# An antibody Fv against an Escherichia coli 3'-5' exonuclease

An arginine near the end of a helix marks this site on the Escherichia coli 3'-5' exonuclease, offering a binder a positive charge, a long side chain to lie against and a backbone to hydrogen-bond with. The effects on binding described here were all predicted by a model, as were the structures, and none is an experimental result.

Target sequence: MNHLMIDTETLGTGPDAAIFAIGAVFFDPFTGKLGKQFEKLIDPEDSERNGGTVNAATAIWWAGQSVEARACLRNAEGTELAAVTEFLAFISRNMHDESPGKALTVWCKGASFDFPILKSAITRTVGEKSIPWCYWDERCARPLIDMA

Starting Fv: VH: EVQLQESGPSLVKPSQTLSLTCSVTGDSDTNDYDSWIRKFPGNKLEYMGYIDDEGYTAYHPSLKSRISITRDTSKNQYYLQLNSVTTEDTATYYCARDEDEYWGQGTSVTVSS VL: DIVLTQSPATLSVTPGDSVSLSCRASQSVNNMLHWYQQKSHESPRLLIKYAFMSESGIPSRFSGSGSGTDFTLSINSVETEDFGMYFCQQTFRKPGTFGGGTKLEIK

In silico complex, binder last:
Amino acid sequence: MNHLMIDTETLGTGPDAAIFAIGAVFFDPFTGKLGKQFEKLIDPEDSERNGGTVNAATAIWWAGQSVEARACLRNAEGTELAAVTEFLAFISRNMHDESPGKALTVWCKGASFDFPILKSAITRTVGEKSIPWCYWDERCARPLIDMA
Amino acid sequence: EVQLQESGPSLVKPSQTLSLTCSVTGDSDTNDYDSWIRKFPGNKLEYMGYIDDEGYTAYHPSLKSRISITRDTSKNQYYLQLNSVTTEDTATYYCARDEDEYWGQGTSVTVSS
Amino acid sequence: DIVLTQSPATLSVTPGDSVSLSCRASQSVNNMLHWYQQKSHESPRLLIKYAFMSESGIPSRFSGSGSGTDFTLSINSVETEDFGMYFCQQTFRKPGTFGGGTKLEIK
Repeated sequence: MNHLMIDTETLGTGPDAAIFAIGAVFFDPFTGKLGKQFEKLIDPEDSERNGGTVNAATAIWWAGQSVEARACLRNAEGTELAAVTEFLAFISRNMHDESPGKALTVWCKGASFDFPILKSAITRTVGEKSIPWCYWDERCARPLIDMA
Repeated sequence: EVQLQESGPSLVKPSQTLSLTCSVTGDSDTNDYDSWIRKFPGNKLEYMGYIDDEGYTAYHPSLKSRISITRDTSKNQYYLQLNSVTTEDTATYYCARDEDEYWGQGTSVTVSS
Repeated sequence: DIVLTQSPATLSVTPGDSVSLSCRASQSVNNMLHWYQQKSHESPRLLIKYAFMSESGIPSRFSGSGSGTDFTLSINSVETEDFGMYFCQQTFRKPGTFGGGTKLEIK
């Protein structure tokens, strides 16, 4: 499978927001079948130290959420560098083509939100050249969900 | 604990097919890539290839025309076939799993007349 | 193909010395560079994955650094059990490839 749904959890809404979780799942867009999954938590203070931004309104919003909803934020540990490294390795390991920057199609529900944030995290840790997809490989799942 | 063990012939004649088996016991908590690596005389390592849990393979380009890696999940075994061997295929062959975190003990294979 | 060049080919040291082993890639491999130790008559042992992440049970005297094309394995205060071969491996392009190795030997 070369289609990947991605999601991030953040302490901001800007394109360089600090992140505390990365999630991803390979899937077949024709059948909807799910493949390999990835999840990694990140200490948001480490993400901020790397240049991720914290938005006060977002932090207040999280403070108002239930204990269950905030569990990943409370349990978040580890460095952004390690999480990004493992995420990129997960992509490379699970693609069927030998060229990680090709034939990968990435999806998210909020393309104007998740893609910039994730690319900023990759750029500030391992470097922009490490992003394994091009902007024309990016897809937003929202229009397909709305059309159903 | 994951344990891997190679088995197969220790001597193969030139032009024959080398066939090795990796038997795996125990569980891994991570996604499994089942790979074969060999070490030549002179301490050089070559990653021969792998098969993933979906059945997709990737092979070293120099071996692609004569290598096959296959799997039998019901036996928790995977296999190497290397066709048309020459004396330059003499090596210690290792199987490995989980991005090469777990290695077998290695099996020495000599290709000789 | 990505070629990994390890240097030096042989490094002779006295126990207690601190050493650095180099691995250079012909093109960027991001952080997908791993270090293995192989002692005589043993299977390779993964020491460091993804340039800097130590495997469980690896002594703290081993550390890795670098990214892109230039990588270093450092051993602070070499011990007698550290002598053997050291290999780097890239997994950025499939299937991965190994460097030619560095032999760490007693002076």

Heavy- and light-chain residues carry H: and L:, target residues have no prefix, and numbering is sequential along each chain.

At the start, H:Tyr33 and H:Glu99 flanked that arginine, Arg93, while L:Lys94 hydrogen-bonded to the backbone around it. L:Met32, L:Tyr50, L:Phe52 and L:Met53 covered the helix from Leu81 to Ser92, with L:Asn31 bonded to Thr85 and L:Asn30 to Ser130. The heavy chain also reached Lys36 on a strand and His96 in a loop.

## Round 1: L:Met32Leu and L:Thr91Val

These mutations gave a predicted gain and became the working design. Methionine had spanned Leu88, Ala89 and Ser92, whereas leucine rested on Ala89; position 91 only grazed Ser92 before and after. L:Asn31 and L:Met53 settled against Thr85, and the H:Asn31 backbone bonded to Lys36. Better seating on the helix may explain the gain, though neither mutation was tested alone.

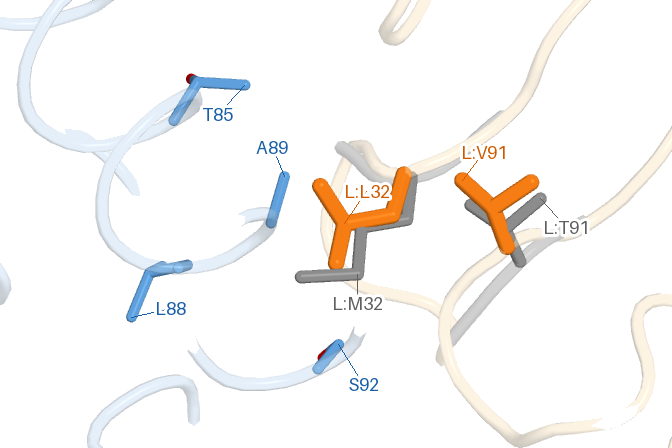
L:Met32Leu and L:Thr91Val beside Thr85, Leu88, Ala89 and Ser92, with old side chains gray, new ones orange and target residues blue. Each close-up shows one of several predicted models, with close polar atoms joined by dashes; the description keeps to bonds found in a majority of the models.

## Round 2: H:Asn31His and H:Glu54Ser

Predicted affinity was essentially unchanged, and the working design stayed. The hydrogen bonds from position 31 to Lys36 and from position 54 to His96 disappeared. H:Asp32 formed a salt bridge with Lys36, which may have compensated.

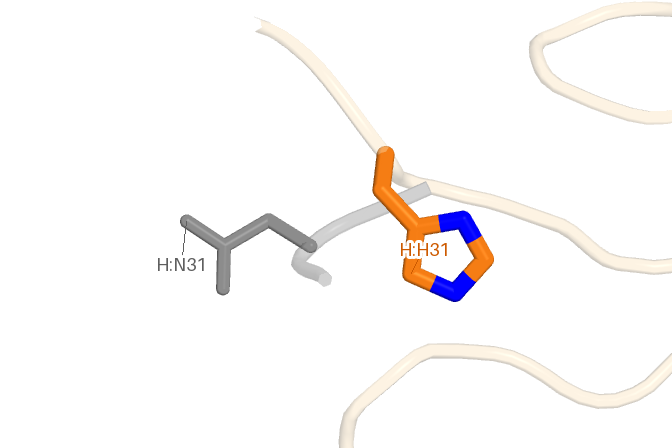
H:Asn31His, with the old binder laid onto the new pose and no target residue near enough to draw.

## Round 3: H:Tyr56Arg and L:Tyr50Trp

Predicted affinity fell sharply, so both were dropped. Arginine still lay against His96 and added a hydrogen bond. In CDR-L2, tryptophan kept Thr85 but traded Ala89 for Glu86, and L:Met53 came off Thr85 and Glu86. The larger ring may have crowded its neighbour off the helix.

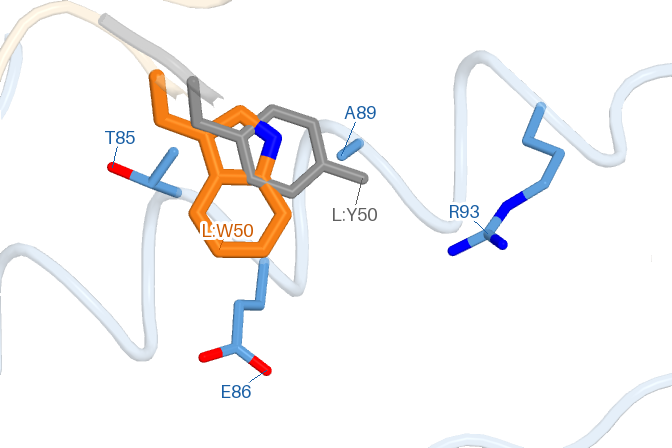
L:Tyr50Trp with Thr85, Glu86, Ala89 and Arg93.

## Round 4: H:Tyr56Thr, L:Leu32His and L:Phe92Gln

The combination brought a large predicted loss and was discarded. Threonine gave up the tyrosine's packing on His96, and glutamine lost the backbone hydrogen bond from position 92 to Ser92. Histidine touched both Leu88 and Ala89, but a polar ring is probably a poor match for those aliphatic side chains.

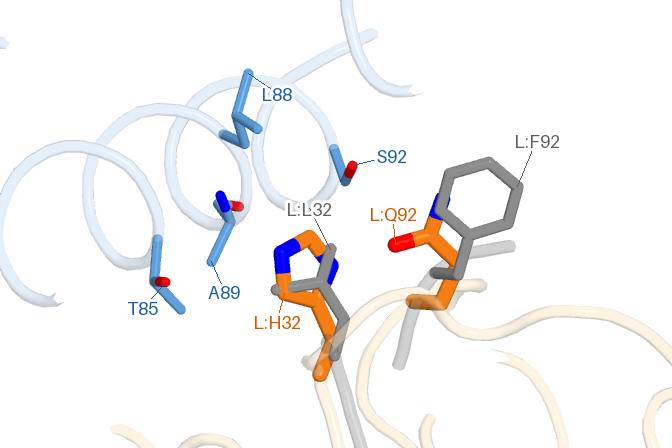
L:Leu32His and L:Phe92Gln with Thr85, Leu88, Ala89 and Ser92.

## Round 5: H:Glu99Tyr and L:Asn30Gln

This pair left predicted affinity about level and was not adopted. Tyrosine in CDR-H3 kept the packing on Arg93 but could not replace the salt bridge, suggesting that the charge pair was dispensable here. Glutamine stayed against Ser130, now bonding to its backbone.

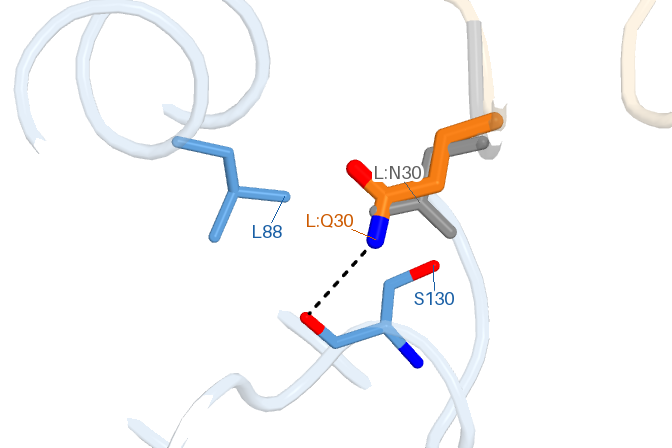
L:Asn30Gln with Leu88 and Ser130.

## Round 6: H:Tyr33Trp and L:Tyr50Ile

Predicted affinity was much lower, and neither mutation was kept. Tryptophan lay on Arg93 without the tyrosine's bond to its backbone, and isoleucine reached Thr85 but not Ala89. The light chain's hydrogen bonds to Thr85 and Ser130 also went, as though its whole footing had loosened.

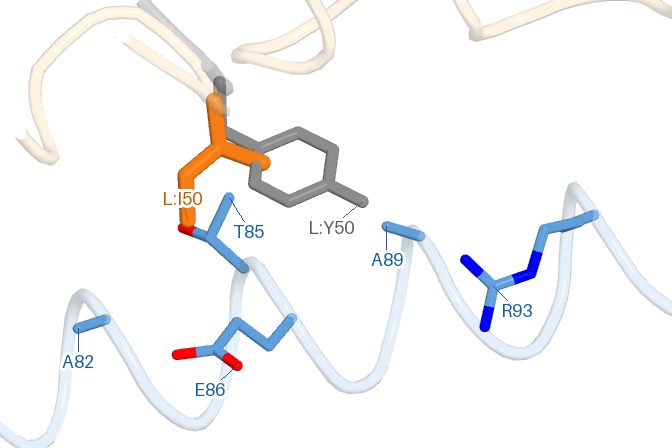
L:Tyr50Ile with Ala82, Thr85, Glu86, Ala89 and Arg93.

## Round 7: H:Asp52His, L:Asn31Leu and L:Met53Lys

A large predicted loss ruled this set out. The pose shifted, and histidine bonded to Asn94, where the aspartate had merely brushed His96. Leucine lay on Leu81 and Thr85 but could not keep the asparagine's hydrogen bond. Lysine exchanged methionine's packing along the helix for a salt bridge with Glu86, whose benefit may have been offset by repulsion from nearby Lys40.

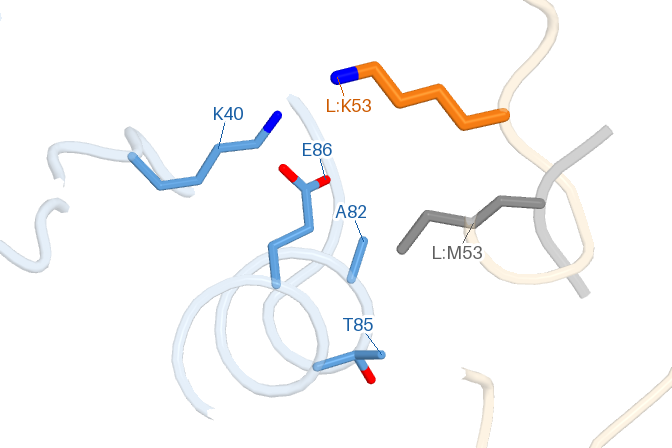
L:Met53Lys with Lys40, Ala82, Thr85 and Glu86.

## Round 8: H:Asn31Glu and H:Tyr33Glu

Predicted affinity hardly moved, leaving the working design in place. H:Glu31 only skimmed Lys36, and H:Glu33 lay against Arg93, each without its predecessor's hydrogen bond. Although both acids sat beside basic residues, neither formed a salt bridge.

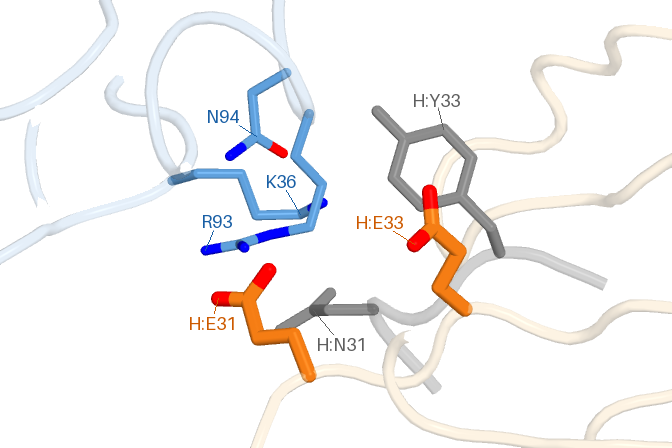
H:Tyr33Glu and H:Asn31Glu with Lys36, Arg93 and Asn94.

## Round 9: L:Tyr50Asn and L:Lys94Trp

Predicted affinity fell steeply, and the pair was set aside. Asparagine, like the earlier replacements for L:Tyr50, kept Thr85 and lost Ala89. In CDR-L3, tryptophan just grazed Glu98, forfeiting the lysine's bonds to the backbone of Arg93 and Met95. An amine suits the exposed carbonyls at a helix end, so either mutation could have been costly.

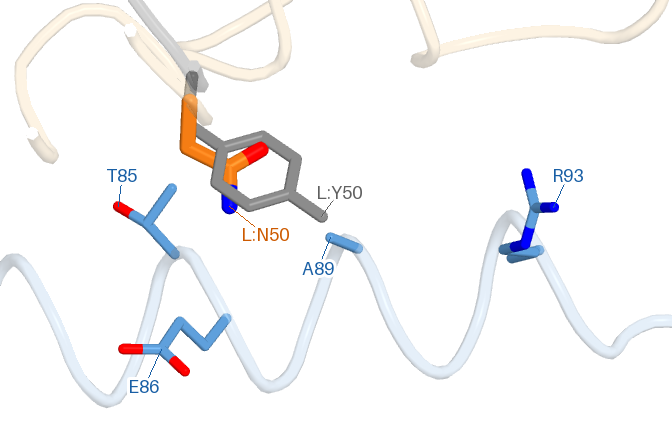
L:Tyr50Asn with Thr85, Glu86, Ala89 and Arg93.

## Round 10: H:Asp32Glu and L:Leu32Lys

The predicted loss was large, and the mutations were rejected. The complex could not be modelled with confidence, so its contacts offer no explanation. H:Asp32 had made no stable contact while L:Leu32 had sat on Ala89, making a charge on that nonpolar patch the likelier culprit.

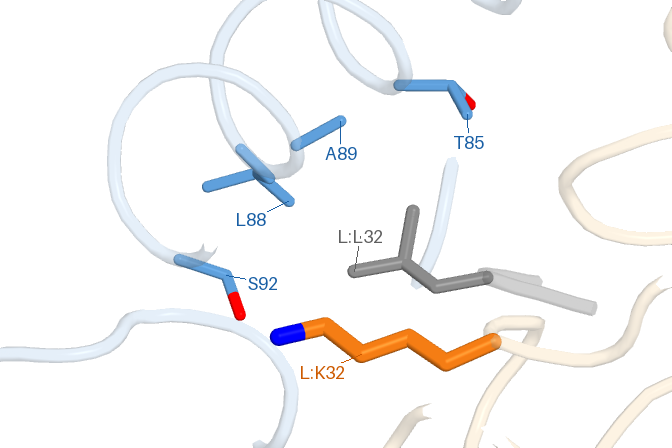
L:Leu32Lys with Thr85, Leu88, Ala89 and Ser92.

## Round 11: H:Asp52Asn and L:Asn31Thr

Predicted affinity was lower, so the working design stood. H:Asn52 made no lasting contact. Threonine only brushed Thr85 and Val126, apparently too short to keep the asparagine's hydrogen bond and packing on Thr85. H:Asp32 gained salt bridges to Lys36 and Arg93, but these did not rescue the design.

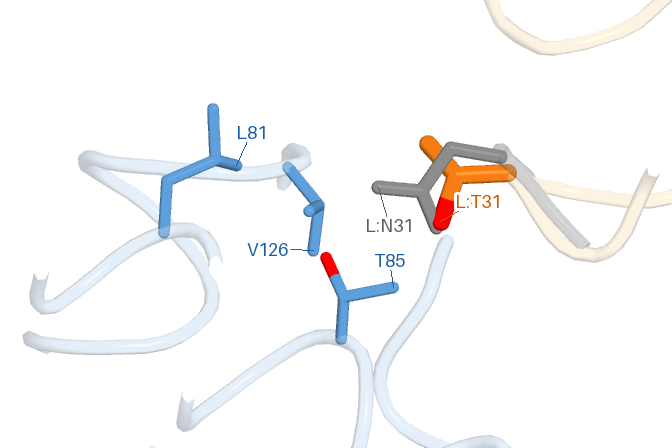
L:Asn31Thr with Leu81, Thr85 and Val126.

## Round 12: H:Asn31Asp and L:Phe92Leu

There was no appreciable predicted change, and neither was carried forward. Aspartate replaced the backbone hydrogen bond to Lys36 with packing and a salt bridge, while leucine lost the backbone bond to Ser92. The effects may have cancelled, or both may have been small.

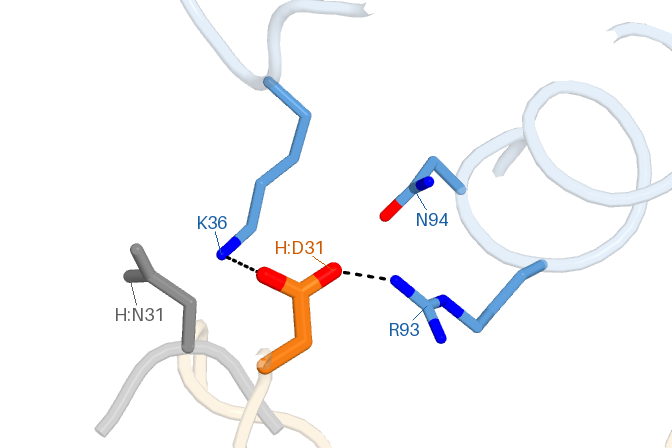
H:Asn31Asp with Lys36, Arg93 and Asn94, the old binder laid onto the new pose.

## Round 13: H:Tyr33His, H:Asp52Ser and L:Phe92His

Predicted affinity rose, and all three entered the working design. H:His33 stayed against Arg93 without the tyrosine's hydrogen bond, H:Ser52 brushed His96 as aspartate had, and L:His92 lost the backbone bond to Ser92. With no new contact appearing, the interface does not account for this gain.

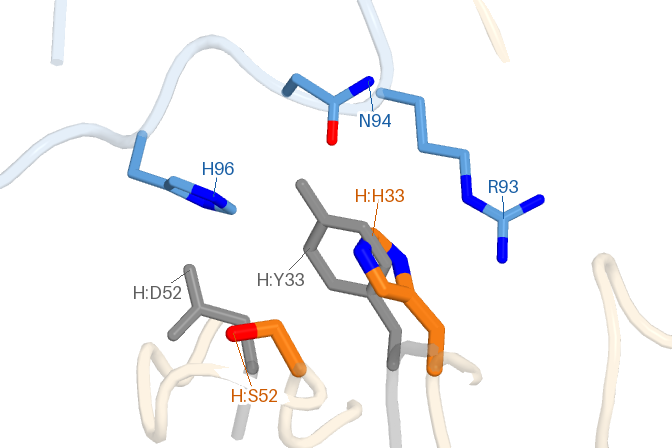
H:Tyr33His and H:Asp52Ser with Arg93, Asn94 and His96.

## Round 14: H:Ala58Phe and L:Asn30Ser

The result was a predicted gain, and both joined the working design. Phenylalanine just reached His96, where alanine had made no stable contact, and serine kept the hydrogen bond to Ser130 with less packing. H:Glu54 now lay against Lys36, L:His92 bonded to Ser92 through its backbone, and L:Lys94 left the Arg93 side chain while gaining a backbone bond to Glu98. The benefit may have come from this broader resettling.

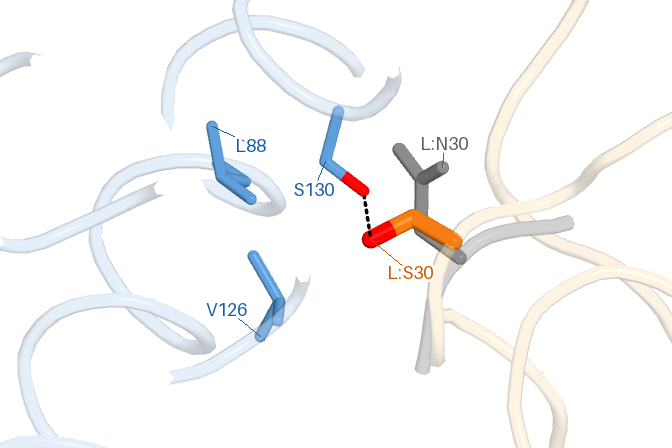
L:Asn30Ser with Leu88, Val126 and Ser130.

## Round 15: H:Tyr50Ile, H:Asp98Ser and L:Phe52Glu

Predicted affinity was far lower, and none was retained. H:Tyr50 had both packed against His96 and hydrogen-bonded to it; isoleucine did neither, although H:Glu54 and H:Phe58 engaged the histidine instead. Position 98 made no stable contact either way. Glutamate all but lost the phenylalanine's contact with Leu81, as might be expected of a charge facing a nonpolar side chain.

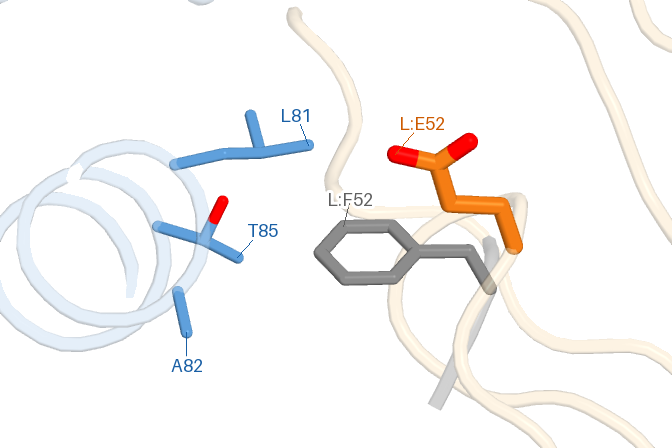
L:Phe52Glu with Leu81, Ala82 and Thr85.

## Round 16: H:Tyr50Asp and H:Asp53Glu

This pair produced a predicted loss and was not kept. Glutamate preserved the salt bridge to Lys36, but aspartate let go of His96, and L:Lys94 lost its bonds to Ser92, Met95 and Glu98. The tyrosine may therefore have helped hold this whole loop against the Fv.

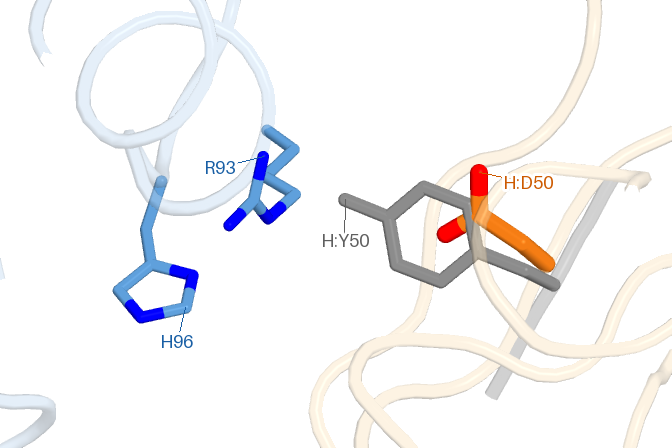
H:Tyr50Asp with Arg93 and His96.

## The final design

The best design came from round 14 and carried H:Tyr33His, H:Asp52Ser, H:Ala58Phe, L:Asn30Ser, L:Met32Leu, L:Thr91Val and L:Phe92His. Its predicted affinity was much higher than the starting Fv's. In its confidently modelled interface, H:His33 did bond to the Arg93 backbone, and L:Leu32 covered both Leu88 and Ala89.

Final Fv: VH: EVQLQESGPSLVKPSQTLSLTCSVTGDSDTNDHDSWIRKFPGNKLEYMGYISDEGYTFYHPSLKSRISITRDTSKNQYYLQLNSVTTEDTATYYCARDEDEYWGQGTSVTVSS VL: DIVLTQSPATLSVTPGDSVSLSCRASQSVSNLLHWYQQKSHESPRLLIKYAFMSESGIPSRFSGSGSGTDFTLSINSVETEDFGMYFCQQVHRKPGTFGGGTKLEIK

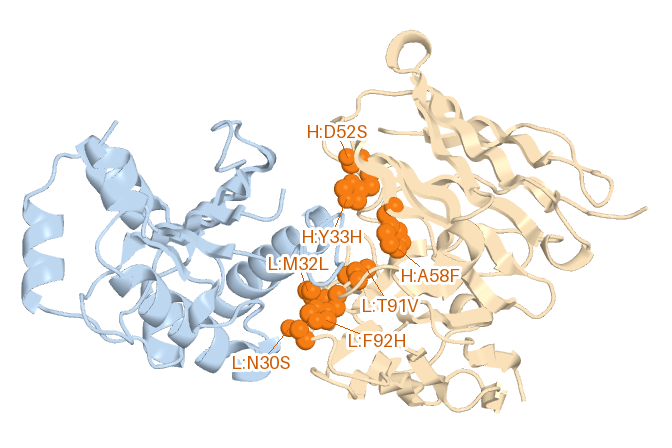
The final complex, with the target pale blue, the binder pale orange and side chains that differ from the start as orange spheres.

## What this target wants

Because mutations always came in groups, these preferences are inferences. Along the helix, the predictions favor uncharged packing: L:Tyr50 across Thr85 and Ala89, leucine at L:32 on Leu88 and Ala89, L:Phe52 on Leu81, and L:Met53 on Ala82 and Thr85. They also favor asparagine at L:31 bonding to Thr85, and a small polar residue at L:30 for Ser130.

Past the helix, they favor tyrosines at H:50 and H:56 around His96, and L:Lys94 bonding to the target backbone. Arg93 accepted varied partners, with histidine at H:33 and glutamate at H:99 in the best design. Lys36 paired with H:Asp53, but extra acids nearby brought no predicted gain.

The predictions argue against replacing L:Tyr50, H:Tyr50 or H:Tyr56, putting charge on the helix's nonpolar face, or giving up the hydrogen bonds of L:Asn31 and L:Lys94. New salt bridges did not make up for such losses.